Researcher: The target is the dUMP-forming dCTP deaminase from Xanthocytophaga.

Target sequence: MILSGLEIRKQLNKTIFIEPYSETQLNPNSYNLKLHHELLVYDGPELDMRKPNPASKLVIPEDGLLLEPGKLYLGRTIEHTRTDAYVPMLEGRSSIGRLGLFVHVTAGFGDVGFNGFWTLEMFCIHPLRIYAGVEICQIFYHAVEGEYEVYSSGKYQNNQGIQPSLLYKDFEKK

Starting minibinder: SKEEEEYERAKKELLERIEKLLKKYMGVSKLSNVKVEFYREGDYLYAEATRNGFVIIESAIYFNR

Predicted structure:
């Protein structure tokens, strides 16, 4: 069961926290999230899932950044979100996808208690100019049936920005 | 000295990386109007590229010597 936009608004500052919040971003069944101006791109030509894979920051200029096709850009939402009672989920927006910009969200199937910024994996098929502050994706909330466990200690909890892959930590287990 | 040579080599490596990243991800093939500053923080050497007073890229390399 998905919360309506009216229910999301009713739960603000009670069980759902979105900072910053703007009423203009509220949809009938979701809330739009904006793209932050910082991106990360991996430094090397080759990625290794057993390594941390160093990354560098890019900044989206005010007059936009022309994305190169077939390249991976990591971004994040401007908004920090938390919910104490619902399963948060993110989806792209059809208007964005119709420009050939593919946006995947690493924690798109979130857990109750997740707290942080949402990292976005982006790539385009055509050269595409993007702008910081665009409503790049949307968040919506599922009610949970039954008793549930709260997310408290995952790899990405309380992140402070764009988080590249931490998969290498799984290989460090004994 | 060895330390100066290692520092200059790290700066050169980092500058070459910035040039490659600008070309690959931002379509910038020349560094005209791009200013690159280097600074050390912890075990890393950072390079910060700016254009018209605004940061456009920041990269780092491990440097603990």
């Amino acid at each position: 069961m998905i919360l309506s936009g009216l229910e999301i608004r009713k739960q603000l500052n009670k069980t759902i926290f979105i900072e910053p919040y703007s009423e203009t971003q509220l949809n009938p069944n979701s809330y739009n999230l904006k793209l932050h101006h910082e991106l990360l791109v991996y430094d090397g030509p080759e990625l290794d899932m057993r390594k941390p894979n160093p990354a560098s920051k890019l900044v989206i200029p005010e007059d936009g950044l022309l994305l190169e096709p077939g390249k991976l850009y990591l971004g994040r939402t401007i908004e920090h979100t938390r919910t104490d009672a619902y399963v948060p989920m993110l989806e792209g927006r059809s208007s964005i996808g119709r420009l050939g910009l593919f946006v995947h969200v690493t924690a798109g199937f979130g857990d109750v208690g997740f707290n942080g910024f949402w990292t976005l994996e982006m790539f385009c098929i055509h050269p595409l100019r993007i702008y910081a502050g665009v409503e790049i994706c949307q968040i919506f909330y599922h009610a949970v049936e039954g008793e549930y466990e709260v997310y408290s200690s995952g790899k990405y909890q309380n992140n402070q920005g764009i988080q590249p892959s931490l998969l290498y930590k799984d290989f460090e287990k004994k | 000295s060895k330390e100066e040579e290692e520092y200059e080599r790290a700066k050169k490596e980092l500058l070459e990386r910035i040039e490659k990243l600008l070309k690959k991800y931002m379509g910038v093939s020349k560094l005209s109007n791009v200013k690159v500053e280097f600074y050390r923080e912890g075990d890393y050497l950072y390079a910060e590229a700016t254009r018209n007073g605004f940061v456009i890229i920041e990269s780092a390399i491990y440097f603990n010597r």

All structures and binding outcomes here are computed, not measured.

The first round mutates the binder with L21->I + Y25->H. L21 only grazes the target, while Y25 rests against target V41, L58, K71 and Y73, hydrogen-bonding to Y73. What would you expect?

Modeller: Probably weaker binding, so the start remains the template. H25 bonds to target L66 and Y73, and I21 reaches L58, but binder residues 25, 26 and 57 all leave L58. The new polar contacts may not repay that lost hydrophobic cover.

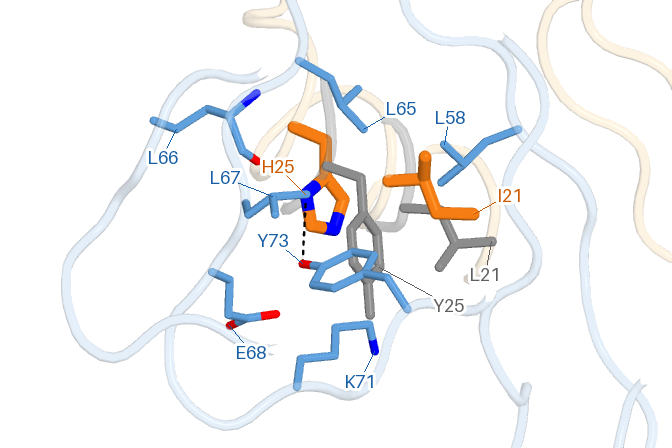
L21->I + Y25->H near target L58, L66 and Y73, with old side chains gray, new ones orange and target residues blue. Here and below, any dashes link polar atoms that lie close in one sampled model; the description keeps to bonds found in a majority of the models.

Researcher: Does K24->E + E58->K raise binding? K24 touches target K71, and E58 pairs backbones with target K57.

Modeller: No, it lowers predicted binding. E24 forms a salt bridge with K71, and K58 keeps the pairing. Placing lysine beside the target's K57 may cost more than the bridge gains.

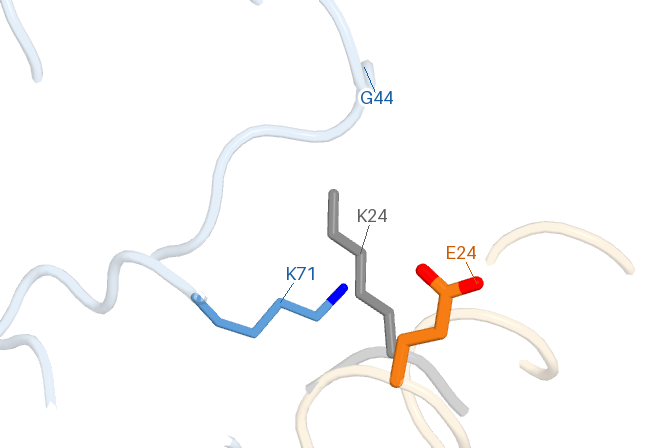
K24->E beside target G44 and K71.

Researcher: R17->T + R40->L: keep or toss? R17 forms a salt bridge with target D43; R40 has no steady contact.

Modeller: Predicted binding is about the same, so the template stays. T17 only brushes D43 and L40 makes no lasting contact, but binder K24 gains a bridge to target E68. The D43 bridge looks dispensable.

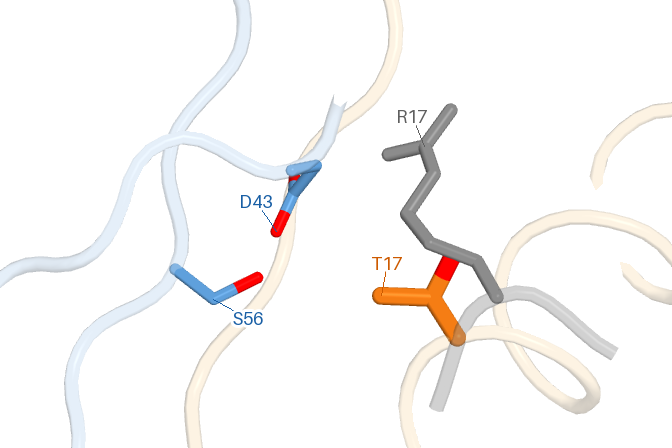
R17->T beside target D43 and S56.

Researcher: Does M26->Y + Y44->W gain or lose binding? M26 lies against target L58 and L65; Y44 has no steady contact.

Modeller: It likely gains, and becomes the template. Y26 packs against target P61 and L65 and hydrogen-bonds to the V59 backbone. Binder L21 settles onto L58, and K24 bridges to E68. Tyrosine plausibly suits a hydrophobic patch edged by exposed backbone, though W44, still without a steady contact, could also contribute.

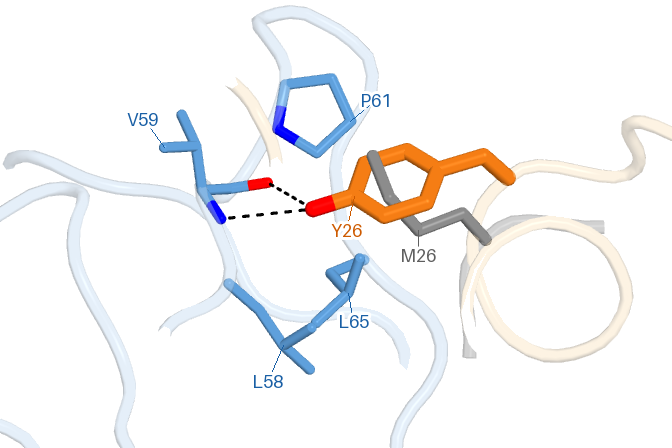
M26->Y among target L58, V59, P61 and L65.

Researcher: Does Y25->R + I57->L hurt or help? Both old residues touch target L58; Y25 also covers L65 and bonds to Y73.

Modeller: It hurts predicted binding badly, leaving no reliable pose. Arginine probably suits those leucines poorly, and leucine may support the binder's strand less well than isoleucine.

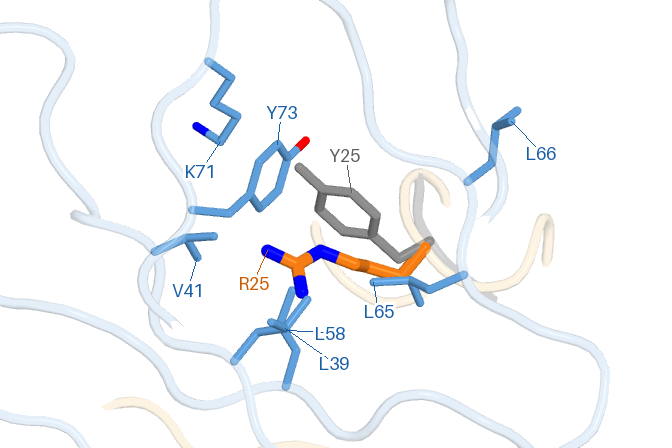
Y25->R near target L58, L65 and Y73.

Researcher: Would you anticipate weaker binding from Y7->K + S59->R? Y7 has no steady contact, and S59 hydrogen-bonds to target S56.

Modeller: Yes, far weaker binding is anticipated, with no trustworthy placement. Arginine may be too large where the strands meet, or losing Y7 may unsettle the binder's fold.

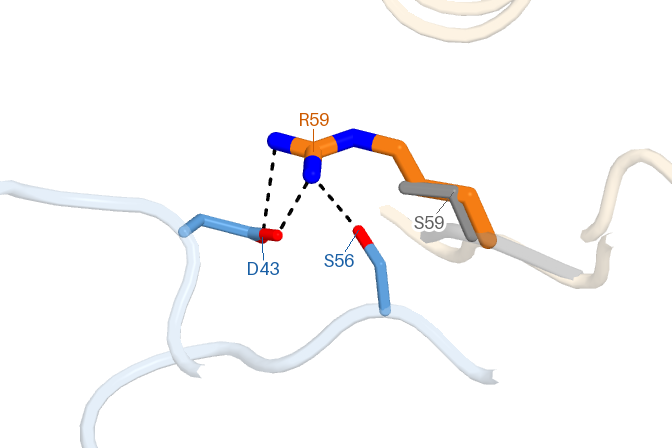
S59->R beside target D43 and S56.

Researcher: What should Y25->D + Y26->R do? These tyrosines cover target L58, P61 and L65 and bond to Y73 and V59.

Modeller: Probably weaken binding greatly. No convincing complex emerges, perhaps because burying charges against this hydrophobic patch means stripping away their water for little return.

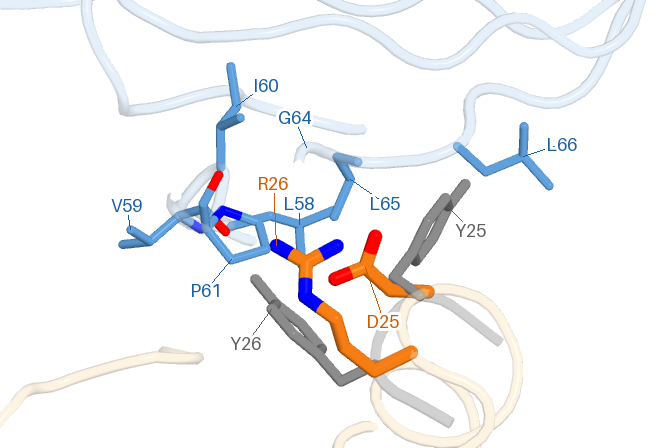
Y25->D + Y26->R near target L58, V59, P61 and L65.

Researcher: Does L21->F + I56->V raise binding? L21 touches target L58; I56 pairs backbones with target V59 and leans on it.

Modeller: No, predicted binding falls. F21 spreads across target V41, S56 and L58, while V56 keeps the pairing but loses the packing. The ring may fit awkwardly despite its reach, or valine may be too short.

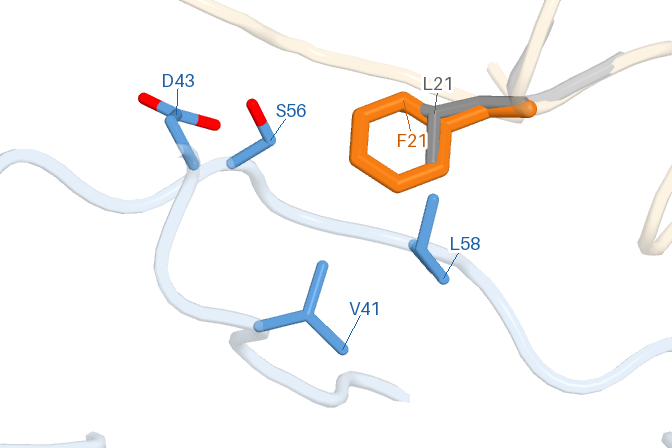
L21->F among target V41, S56 and L58.

Researcher: R17->T + N52->K: keep or toss? R17 still bridges to target D43, and N52 sits in a loop without steady contact.

Modeller: Keep; predicted binding improves, making this the template. T17 packs against D43, while K52 has no lasting contact. Binder A60 now pairs backbones with target A55, and binder W44 and Y62 reach target P52. This longer interface seems to outweigh the loss of salt bridges at binder positions 17 and 58. R17->T brought no gain with a different partner and template, so it cannot take sole credit.

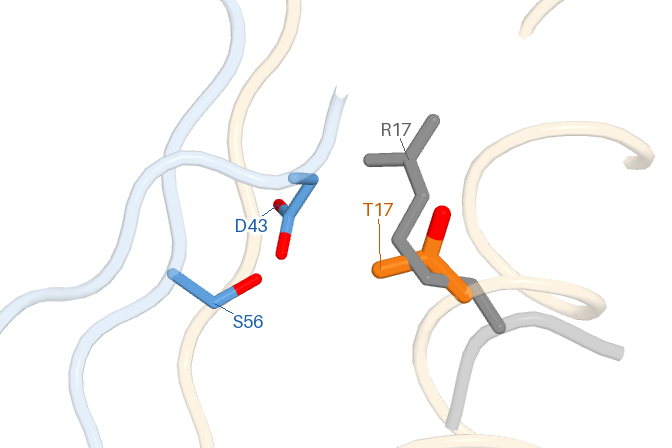
R17->T next to target D43 and S56.

Researcher: Does E19->K + F63->M keep, gain or lose binding? Neither position steadily touches the target.

Modeller: It likely keeps about the same binding, and the template is unchanged. Both replacements stay out of the interface, which probably explains the tolerance.

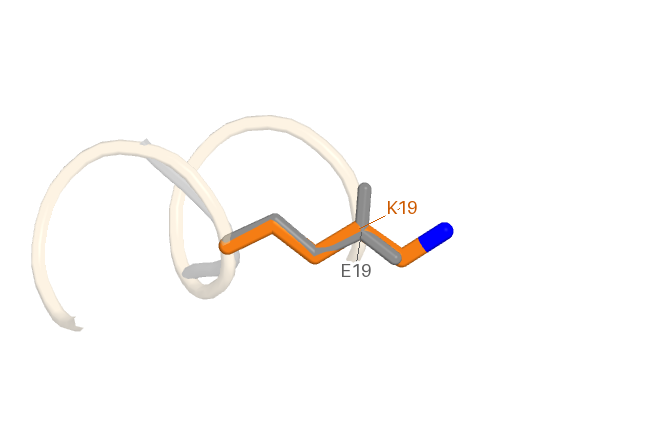
E19->K, with no target residue near enough to draw.

Researcher: Does L21->N + Y26->R hurt or help? L21 rests on target L58, while Y26 meets P61 and the V59 backbone.

Modeller: It is predicted to hurt severely, and the pose becomes uncertain. Both mutations put strongly polar groups against hydrophobic surface, a likely cause.

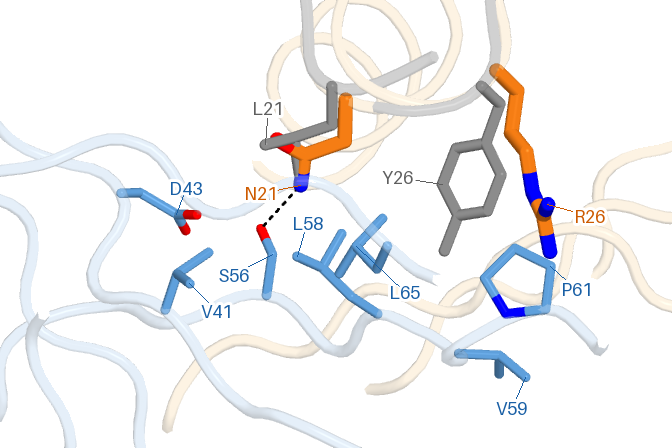
L21->N + Y26->R near target L58, V59 and P61.

Researcher: Would you anticipate weaker binding from T17->K + E58->Y? T17 touches target D43, and E58 pairs with the target's K57 backbone.

Modeller: Yes, much weaker in the prediction. K17 bridges to D43 and Y58 packs along K57, but the contacts with target A55 and P52 vanish. Those local gains apparently cannot replace the far end of the interface.

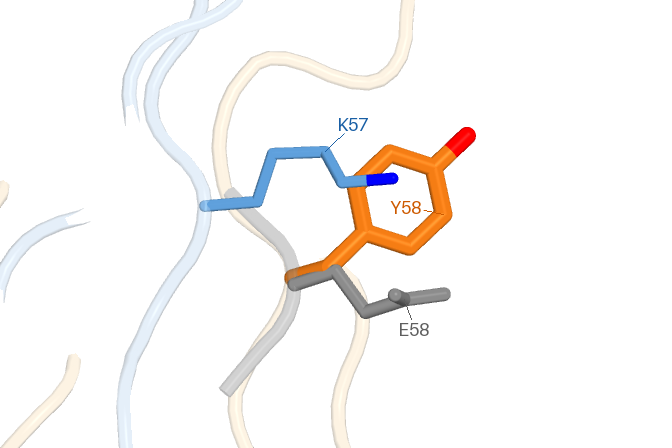
E58->Y beside target K57.

Researcher: What would you expect from I56->Y + I57->W? I56 pairs backbones with target V59, and I57 lies against target L58.

Modeller: Probably a steep loss of binding, with no dependable pose. Adjacent large rings may crowd the strands, preventing the close approach that backbone hydrogen bonds need.

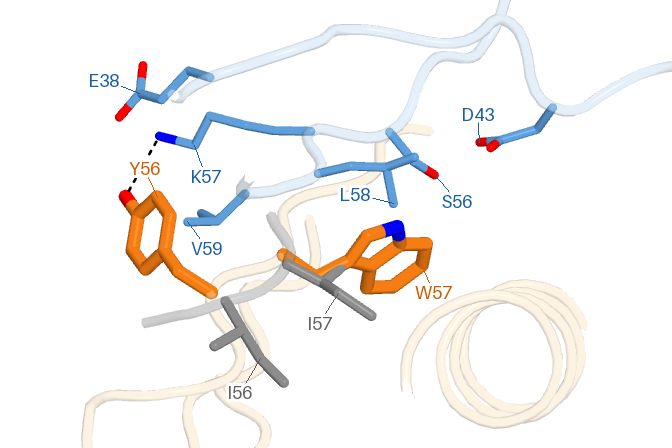
I56->Y + I57->W near target K57, L58 and V59.

Researcher: Does Y25->H + A60->S raise binding? Y25 contacts target L58, L65 and Y73; A60 pairs with the target's A55 backbone.

Modeller: No, predicted binding drops sharply. H25 keeps tyrosine's partners, but S60 loses the pairing and binder Y62 leaves target P52. The strand's end seems to loosen, though histidine, with its smaller, more polar ring, may share the blame.

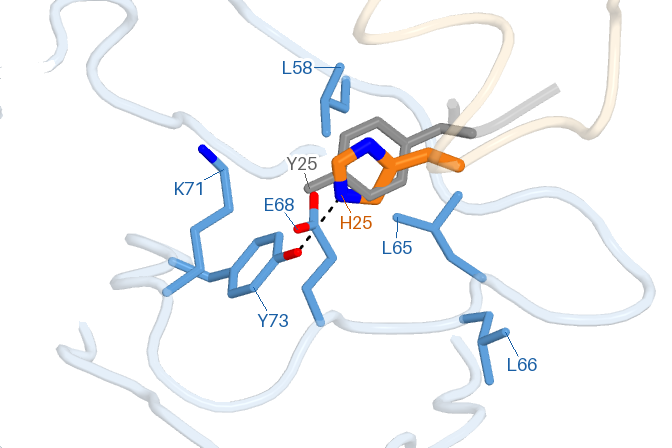
Y25->H among target L58, L65 and Y73.

Researcher: Y25->E + E58->I: keep or toss? Y25 covers target L58 and L65 and bonds to Y73; E58 pairs with target K57.

Modeller: Toss; predicted binding is far worse, and no pose is credible. Glutamate on the leucine patch is a plausible cause, although the effect of I58 cannot be separated.

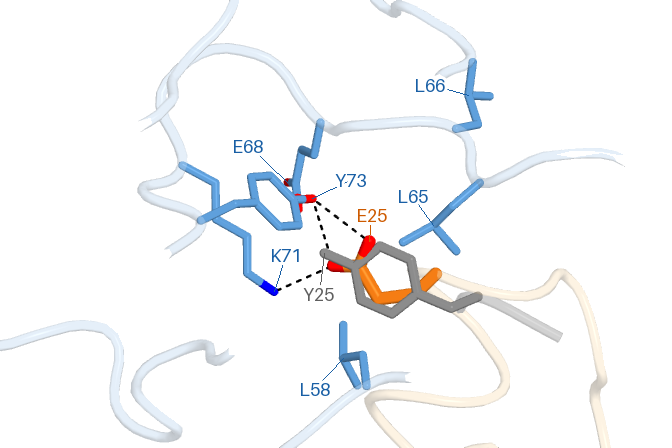
Y25->E near target L58, L65 and Y73.

Researcher: Does L21->P + E58->S gain or lose binding? L21 packs against target L58, and E58 pairs with target K57.

Modeller: It likely loses a great deal. S58 keeps the pairing, but P21 hardly reaches L58, and the contacts with target A55 and P52 disappear. Proline probably distorts the binder's helix.

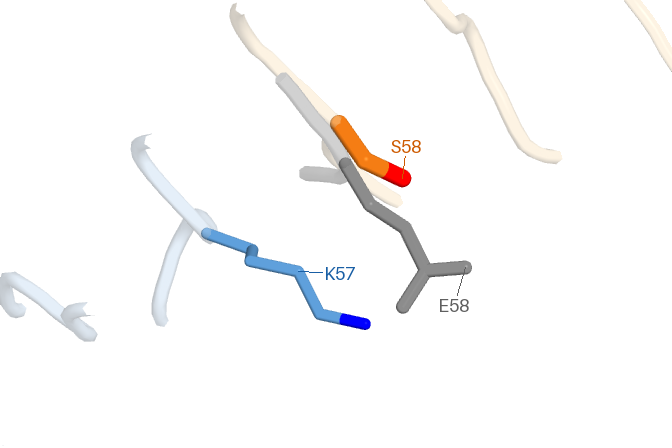
E58->S beside target K57.

Researcher: Which design is best overall, and what does this target want?

Modeller: The best carries M26->Y + Y44->W and R17->T + N52->K. Its modelled interface is confident, and its predicted binding is far better than the start's.

Final sequence: SKEEEEYERAKKELLETIEKLLKKYYGVSKLSNVKVEFYREGDWLYAEATRKGFVIIESAIYFNR

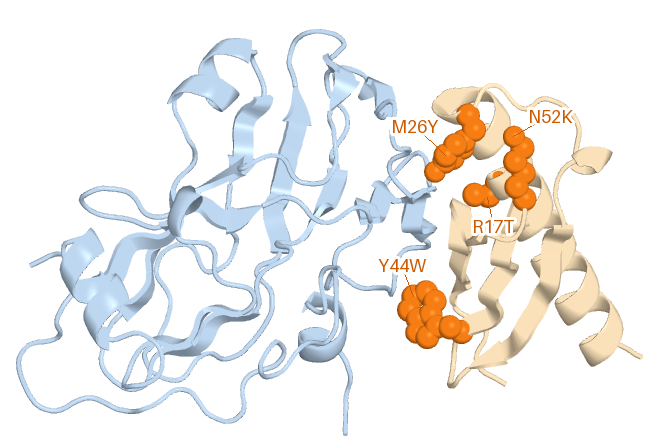
The final complex, with the target pale blue, the binder pale orange and mutated side chains as orange spheres.

The predictions favor a binder strand paired along the target's own: binder I56, E58 and A60 against the backbones of target V59, K57 and A55. Small S59 bonds to target S56, while binder I61 covers target P54 and aromatic W44 and Y62 meet target P52.

They also favor hydrophobic cover for target L58 from binder L21, Y25 and I57. Tyrosines at 25 and 26 combine packing on target L65 and P61 with hydrogen bonds to Y73 and V59. At the rim, binder K24 complements target E68, and a small threonine suffices at 17.

The predictions argue against charged or strongly polar replacements at 21, 25 and 26, proline in the helix, and extra bulk at 56, 57 and 59. Every variant replacing binder E58 also fares worse. Since mutations come in pairs, these individual preferences remain inferences.